# Fitting an antibody to a Cannabis gag domain

An arginine sits at the start of a proline-containing loop between two helices, offering both a positive charge and a long hydrocarbon stem. It belongs to the target, a retrotransposon gag domain-containing protein from Cannabis sativa.

Target sequence: MLGQIVGFTTAAEIWVSLERTYSAASFARSSDFRTALQNLKKDELSASAYLQKLKTLCNTLASVGEPISSQEHLTYLLNGLGPEYNAFVTPILARPVKPTIEEVYTPFFSAMKPV

Starting antibody Fv: VH: DVQLVESGGGLVQPGGSLRLSCTVSGININNYIMTWVRQAPGKGLEYIGYIDDDGDTNYADSVKGRFTISKDTSKNTVYLQMNSLRAEDTAVYYCAREIPVTLSFDLWGQGTLVTVSS VL: DIQMTQSPSTLSASVGDRVTITCQSSQNLASEFVLSWYQQKPGKAPKLLIYWASVLQSGVPSRFSGSGSGTEFTLTISSLQPDDFATYYCAGLDSSQRHTFGQGTKLEIK

Co-folded model of the target and the binder:
Amino acid sequence: MLGQIVGFTTAAEIWVSLERTYSAASFARSSDFRTALQNLKKDELSASAYLQKLKTLCNTLASVGEPISSQEHLTYLLNGLGPEYNAFVTPILARPVKPTIEEVYTPFFSAMKPV
Amino acid sequence: DVQLVESGGGLVQPGGSLRLSCTVSGININNYIMTWVRQAPGKGLEYIGYIDDDGDTNYADSVKGRFTISKDTSKNTVYLQMNSLRAEDTAVYYCAREIPVTLSFDLWGQGTLVTVSS
Amino acid sequence: DIQMTQSPSTLSASVGDRVTITCQSSQNLASEFVLSWYQQKPGKAPKLLIYWASVLQSGVPSRFSGSGSGTEFTLTISSLQPDDFATYYCAGLDSSQRHTFGQGTKLEIK
Repeated sequence: MLGQIVGFTTAAEIWVSLERTYSAASFARSSDFRTALQNLKKDELSASAYLQKLKTLCNTLASVGEPISSQEHLTYLLNGLGPEYNAFVTPILARPVKPTIEEVYTPFFSAMKPV
Repeated sequence: DVQLVESGGGLVQPGGSLRLSCTVSGININNYIMTWVRQAPGKGLEYIGYIDDDGDTNYADSVKGRFTISKDTSKNTVYLQMNSLRAEDTAVYYCAREIPVTLSFDLWGQGTLVTVSS
Repeated sequence: DIQMTQSPSTLSASVGDRVTITCQSSQNLASEFVLSWYQQKPGKAPKLLIYWASVLQSGVPSRFSGSGSGTEFTLTISSLQPDDFATYYCAGLDSSQRHTFGQGTKLEIK
């Protein structure tokens, strides 16, 4: 039997289900997309794969009329990184001005190494 | 085309006051921490202080109580008000932009010279 | 409330040499991601070389590299070029949310 499905697999399953019912009530679809977004983790993904999955979920929310703010987008990104990125995340979050989402999407993210 | 331009430097007597300006073009200063850094002649760089997007400030101990950083968002300009000036405040004063994700200063102005001398 | 101490204060080297500059903080930095390096030529503003202790700023030649963590960080130039004749500064961000610069290392060509 397949063991526990890691968060990213669960997000993909929810995503496929929502696409199949996309003509249904847009509130129900956006809630499921937001749940998938909250559950997305980098885990074993490369930085670029993680960022692409995140971008795809955010773009889908926008396409159903429920765009998230740049700050909310950044929050989902940072929360899904996991504790091995705390050396990177903690100093950024301590500053009064946070990066834009575009600053984090640059190739710099793929060059980072977990501590 | 992003530029930071300091102005207002000059000669001032000990105990006097001077206000420096950092006029910024090409970016909105409210998206960044804007920082003042000085360099005494022949010496290294010294952090002075910053102003954030909300107008909150942070100062080096050497200037607390004498220097005040402010901004005018309508003019996209950062100010350094310097009071009770001393000879040791003689320096080139730079403004710099901090990039939030890198925590580093990627853009600097050309600097403006302040000379405190009788 | 940290001090950043660079060594050496002055370094003489020839074109083609490998040079190393050290930056030491009086206390552990929060992480290497708060450490940056700057180059300054006479009469010019500083120029960012390296951020996150080891990542090159756009447009910086690949002969520059950085490393380190905790209290000790290094800047290395693998093959010194005439354009590298300058003063170099490290900067760290302390727990009081203030940047502190090292005193500088002047790199002179023999």

Every structure and outcome here is computed, with designs judged at their modelled interfaces rather than measured. H: and L: mark the antibody's heavy and light chains, each numbered sequentially, and unprefixed residues are the target's. Each mutant is made from, and compared with, the best design so far, called the working design.

## Around Arg95

Problem: L:Gln97, in CDR-L3, hydrogen-bonds to Arg95 through side chain and backbone. What does L:Q97D do?

Solution: The mutant ranks far worse, with no reliable placement on the target. Aspartate could pair with arginine, but in these surroundings the shorter side chain may fail to replace glutamine's bonds.

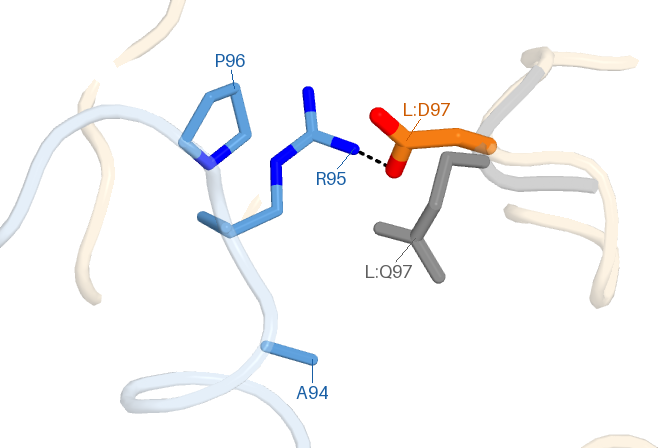
L:Q97D beside Ala94, Arg95 and Pro96, with the old side chain gray, the new one orange and target residues blue. Here and below, any dashes link polar atoms that lie close in one sampled model; the discussion ignores those that don't recur across predictions.

Problem: In CDR-H3, H:Glu98 forms a salt bridge with Arg95, while H:Leu103 rests against Pro91 and Arg95. How do H:E98P and H:L103V fare together?

Solution: Predicted affinity is far lower, and the binding position is uncertain. Proline removes the charge and constrains the backbone, while valine shortens a nonpolar contact. Either could be responsible.

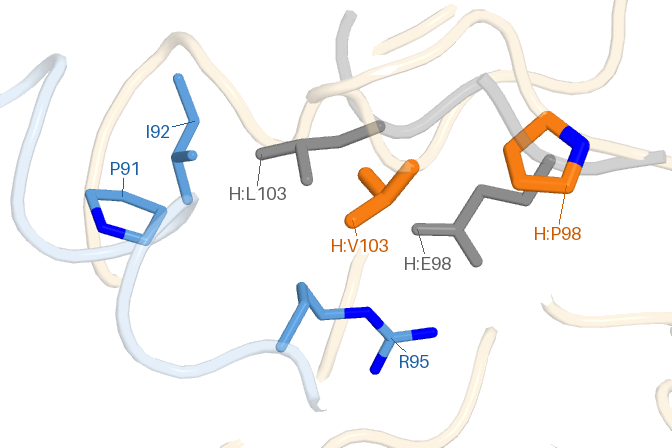
H:E98P and H:L103V overlaid on the working design's pose, near Pro91, Ile92 and Arg95.

Problem: H:E98D shortens that same bridging acid, and H:I99H replaces a neighbor with no steady target contact. What follows?

Solution: The rank is about the same, so neither is kept. H:Asp98 preserves the salt bridge, H:His99 grazes Glu103, and H:Tyr32 gains a hydrogen bond to Glu103. These gains may be offset as H:Pro100 leaves Val97 and Lys98 and L:Gln97 loses its backbone bond.

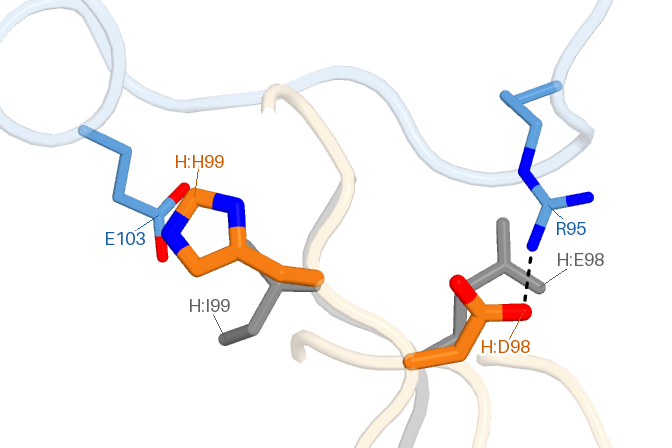
H:E98D and H:I99H with Arg95 and Glu103.

Problem: L:Leu93, in CDR-L3, lies against Arg95. What is the effect of L:L93Y?

Solution: This mutant ranks far worse and yields no dependable model of the complex. Leucine's size and nonpolar character probably suit the space beside the arginine, which a tyrosine ring may crowd.

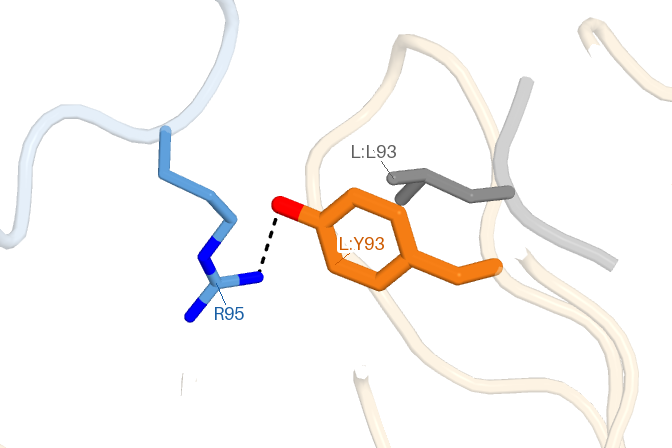
L:L93Y next to Arg95.

## The heavy chain along the target's loop

Problem: H:Pro100 contacts Val97, Lys98 and Pro99, and H:Val101 contacts Phe88, Pro99 and Val104. L:Phe33 meets Ala87, Phe88 and Met112, while framework residue L:Tyr51 has no steady partner. What comes of combining H:P100D, H:V101I, L:F33L and L:Y51T?

Solution: Predicted affinity is much lower, with no trustworthy pose. Placing a charge against a largely nonpolar stretch is one plausible cause, but the four mutations cannot be separated.

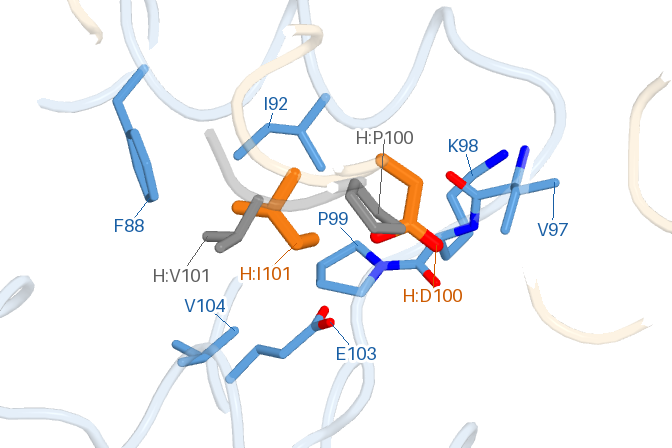
H:P100D and H:V101I overlaid on the working design's pose, near Phe88, Val97, Lys98, Pro99 and Val104.

Problem: H:Asp52, in CDR-H2, sits against Pro96. What happens with H:D52E?

Solution: It ranks far worse, and the antibody cannot be placed with confidence. The charge is unchanged, so the extra methylene may be too much for a close fit against the proline ring.

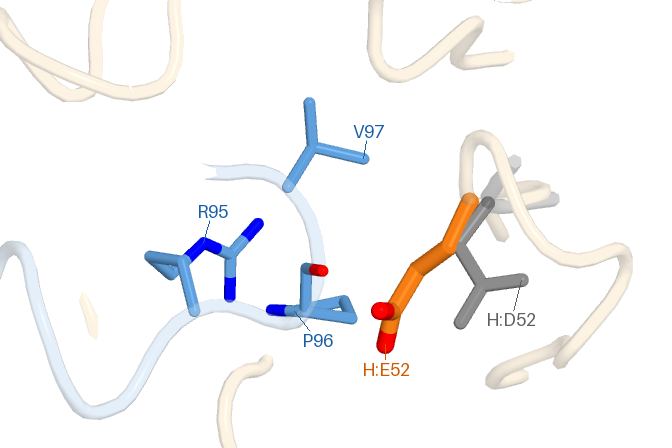
H:D52E overlaid on the working design's pose, beside Arg95, Pro96 and Val97.

Problem: Neither H:Asp54 in CDR-H2 nor H:Ile99 in CDR-H3 touches the target steadily. How does H:D54E with H:I99H compare?

Solution: Predicted affinity is higher, and both mutations enter the working design. H:Glu54 has no steady partner, while H:His99 brushes Glu103 and Pro107, and H:Tyr32 hydrogen-bonds to Glu103. H:Pro100 loses Val97 and Lys98, and H:Leu103 loses Arg95. Engaging Glu103 may help, but similar contacts brought no gain alongside H:E98D, so the explanation is incomplete.

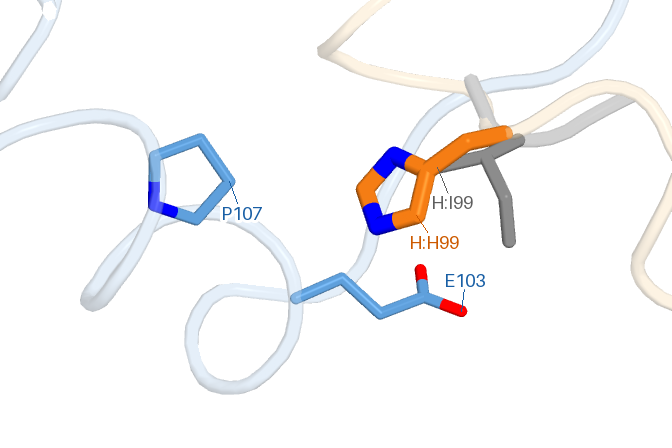
H:I99H near Glu103 and Pro107.

Problem: H:Val101 now contacts Pro99, Glu103, Val104 and Pro107. What does removing its side chain with H:V101G do?

Solution: The mutant ranks better and becomes the working design. Glycine only skims Ile92, Pro99 and Glu103, but H:Pro100 regains Val97, and L:Tyr51 settles against Pro107 and hydrogen-bonds to its backbone. Less bulk or more flexibility probably lets the surrounding residues seat more closely.

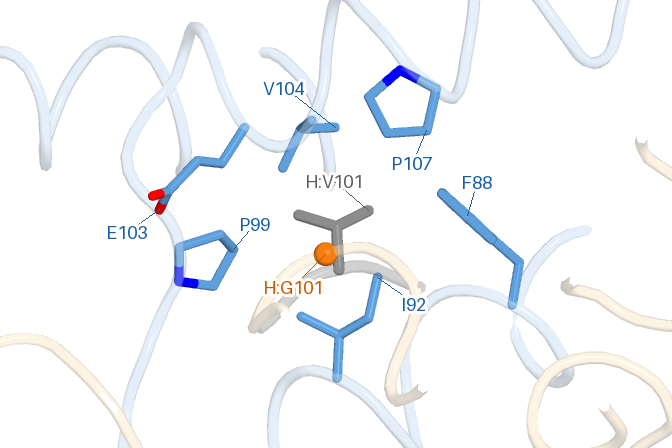
H:V101G among Phe88, Ile92, Pro99, Glu103, Val104 and Pro107.

## CDR-H1 and the neighboring contacts

Problem: H:Tyr32 hydrogen-bonds to Glu103. How does H:Y32R change the ranking?

Solution: It ranks worse. Arginine does form a salt bridge with Glu103, but H:Pro100 loses Val97. The tyrosine ring may support the neighboring loop in a way that a flexible, charged side chain does not.

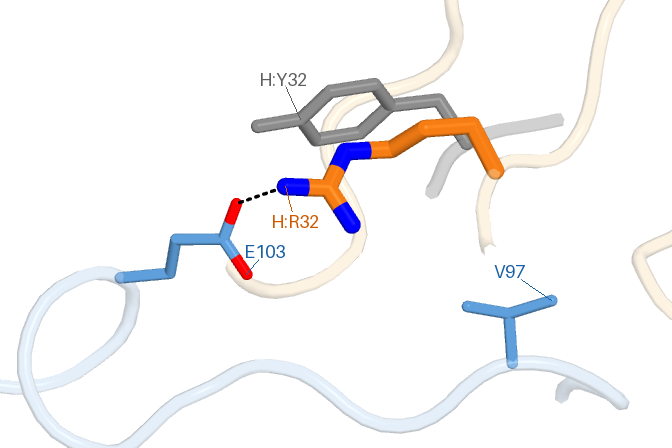
H:Y32R with Val97 and Glu103.

Problem: H:Asn31 lightly touches Val97, and H:Glu54 has no steady contact. What results from H:N31K with the reversion H:E54D?

Solution: Predicted affinity is essentially unchanged, and the working design stays. Lysine also just reaches Val97, and aspartate finds no partner. Both positions seem peripheral, which hints that H:His99 mattered more in the earlier pair without proving it.

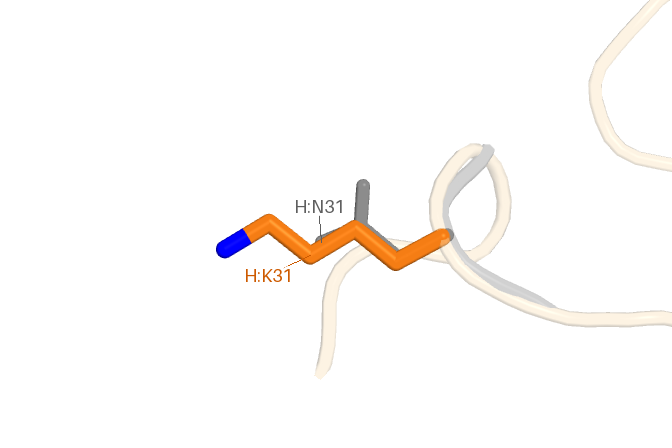
H:N31K, with no target residue close enough to be drawn.

Problem: H:Ile33 contacts Pro96 and Val97, and H:Gly101 skims Ile92, Pro99 and Glu103. L:Tyr51 bonds to Pro107's backbone, and L:Trp52 lies against Phe88, Pro107 and Phe108. How do H:I33L, H:G101Q, L:Y51F and L:W52F fare together?

Solution: The combination ranks much worse, leaving the pose unresolved. It reshapes a loop contact, restores bulk at H:101, removes a bonding hydroxyl and shrinks an aromatic surface. Any of these might contribute.

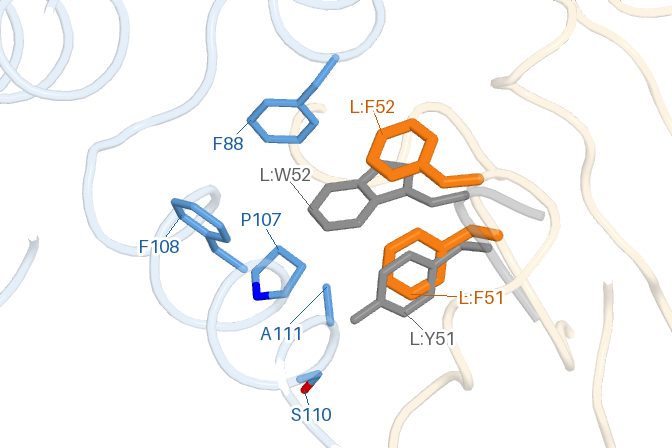
L:Y51F and L:W52F overlaid on the working design's pose, near Phe88, Pro107, Phe108, Ser110 and Ala111.

Problem: H:Pro100 touches Val97, Pro99 and Glu103, and L:Tyr51 still bonds to Pro107. What do H:P100R and L:Y51Q do?

Solution: Predicted affinity is far lower, and no convincing pose emerges. Arginine might have reached Glu103, but the pair gives up two rings that fit against the target. Both mutants that replace H:Pro100 also replace L:Tyr51, so neither loss is isolated.

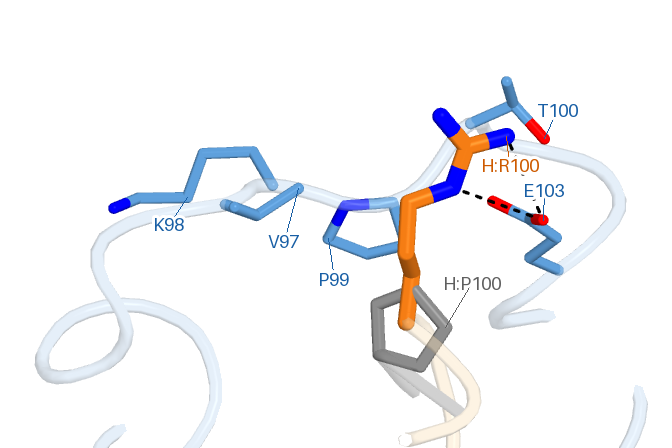
H:P100R beside Val97, Lys98, Pro99, Thr100 and Glu103.

## The light chain and the target's helices

Problem: L:Phe33, in CDR-L1, contacts Ala87 and Phe88, and L:Val55, in CDR-L2, contacts Ala111. What is the result of L:F33T with L:V55I?

Solution: The ranking hardly moves, and neither is retained. Threonine only grazes Ala87, while isoleucine reaches Pro107 and Ser110. L:Ser31 and L:Trp52 gain contact with Pro91, but L:Tyr51 loses its hydrogen bond. Gains and losses appear to balance.

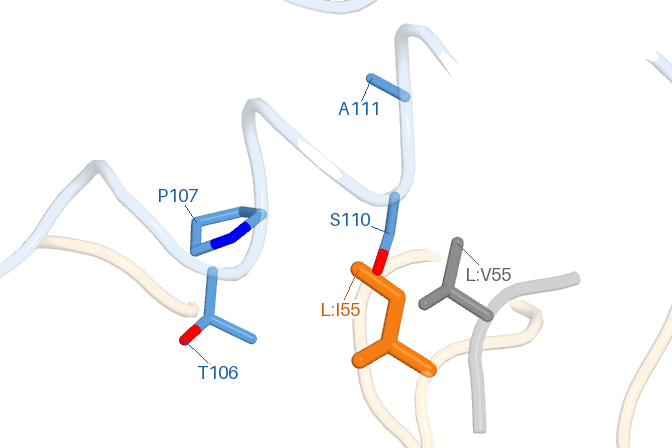
L:V55I near Thr106, Pro107, Ser110 and Ala111.

Problem: With L:Val55 against Ala111 and L:Leu93 against Arg95, what does pairing L:V55I with L:L93D do?

Solution: The mutant ranks far worse and adopts a different pose. L:Asp93 forms a salt bridge with Lys55 and a backbone hydrogen bond to Asn59, while L:Ile55 meets Glu102. Since L:V55I was just tolerated, losing leucine's nonpolar fit beside Arg95 is the likelier cause.

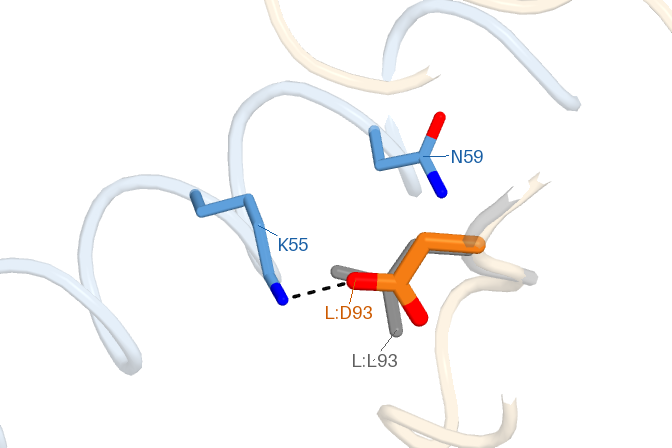
L:L93D with Lys55 and Asn59, the two antibodies superimposed.

Problem: H:Glu98 forms a salt bridge with Arg95, L:Gln97 hydrogen-bonds to it, L:Val55 touches Ala111, and L:Ala30 in CDR-L1 has no steady contact. How do H:E98D, L:A30L, L:V55I and L:Q97D fare together?

Solution: Predicted affinity is higher, and all four are kept. Both aspartates form salt bridges with Arg95. L:Leu30 covers Pro91 and Ala94, and L:Ile55 meets Thr106, Pro107 and Ser110. H:His99 takes over the hydrogen bond to Glu103 from H:Tyr32, and H:Leu103 returns to Arg95. L:Q97D ranked far worse alone in the starting design, so its effect seems to depend on context. Added helix contacts may steady an arrangement that suits it, though no mutation can take sole credit.

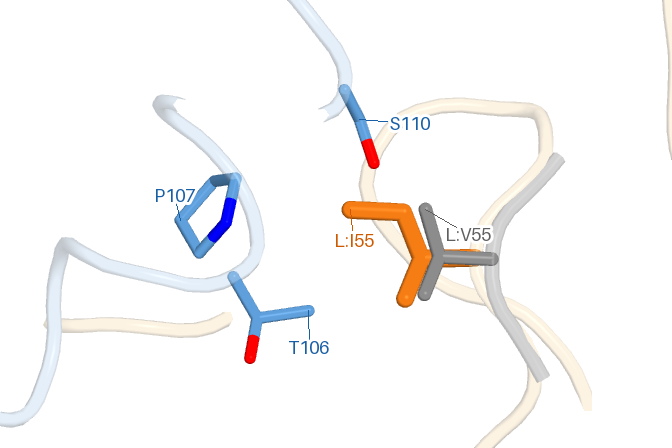
L:V55I with Thr106, Pro107 and Ser110, the two antibodies superimposed.

## The assembled interface

That mutant is the best overall, carrying H:D54E, H:E98D, H:I99H, H:V101G, L:A30L, L:V55I and L:Q97D. It ranks far better than the start, and its predicted interface is moderately confident.

Final design: VH: DVQLVESGGGLVQPGGSLRLSCTVSGININNYIMTWVRQAPGKGLEYIGYIDDEGDTNYADSVKGRFTISKDTSKNTVYLQMNSLRAEDTAVYYCARDHPGTLSFDLWGQGTLVTVSS VL: DIQMTQSPSTLSASVGDRVTITCQSSQNLLSEFVLSWYQQKPGKAPKLLIYWASILQSGVPSRFSGSGSGTEFTLTISSLQPDDFATYYCAGLDSSDRHTFGQGTKLEIK

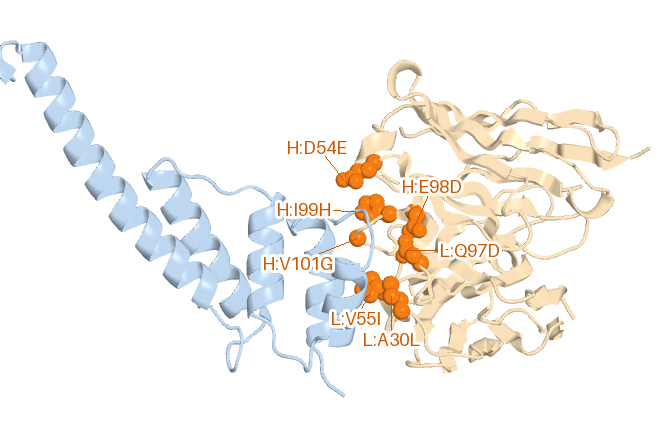
The whole complex, with the target pale blue, the antibody pale orange and side chains that differ from the start as orange spheres.

## What this target wants from a binder

The predictions favor surrounding Arg95 with both charge and nonpolar surface: an acid at H:98, leucines at L:93 and H:103, and aspartate at L:97 when accompanied by the other final mutations. Along Pro96 to Pro99, they favor a close fit from H:Ile33, the short H:Asp52, H:Asp53 and H:Pro100, with glycine at H:101 apparently making room. Glu103 is met by a hydrogen-bonding ring, H:His99 or H:Tyr32.

On the helices, the favored design places L:Leu30, L:Val34, L:Trp52 and L:Ile55 against the surface around Pro91 and Pro107, while L:Ser31 bonds to Ala87's backbone.

The predictions argue against lengthening H:Asp52, putting tyrosine or aspartate at L:93, and using arginine at H:32. Less directly, they discourage proline at H:98 and replacing H:Pro100 and L:Tyr51 together. A new salt bridge alone does not ensure higher predicted affinity, so the surrounding fit needs to be preserved as well.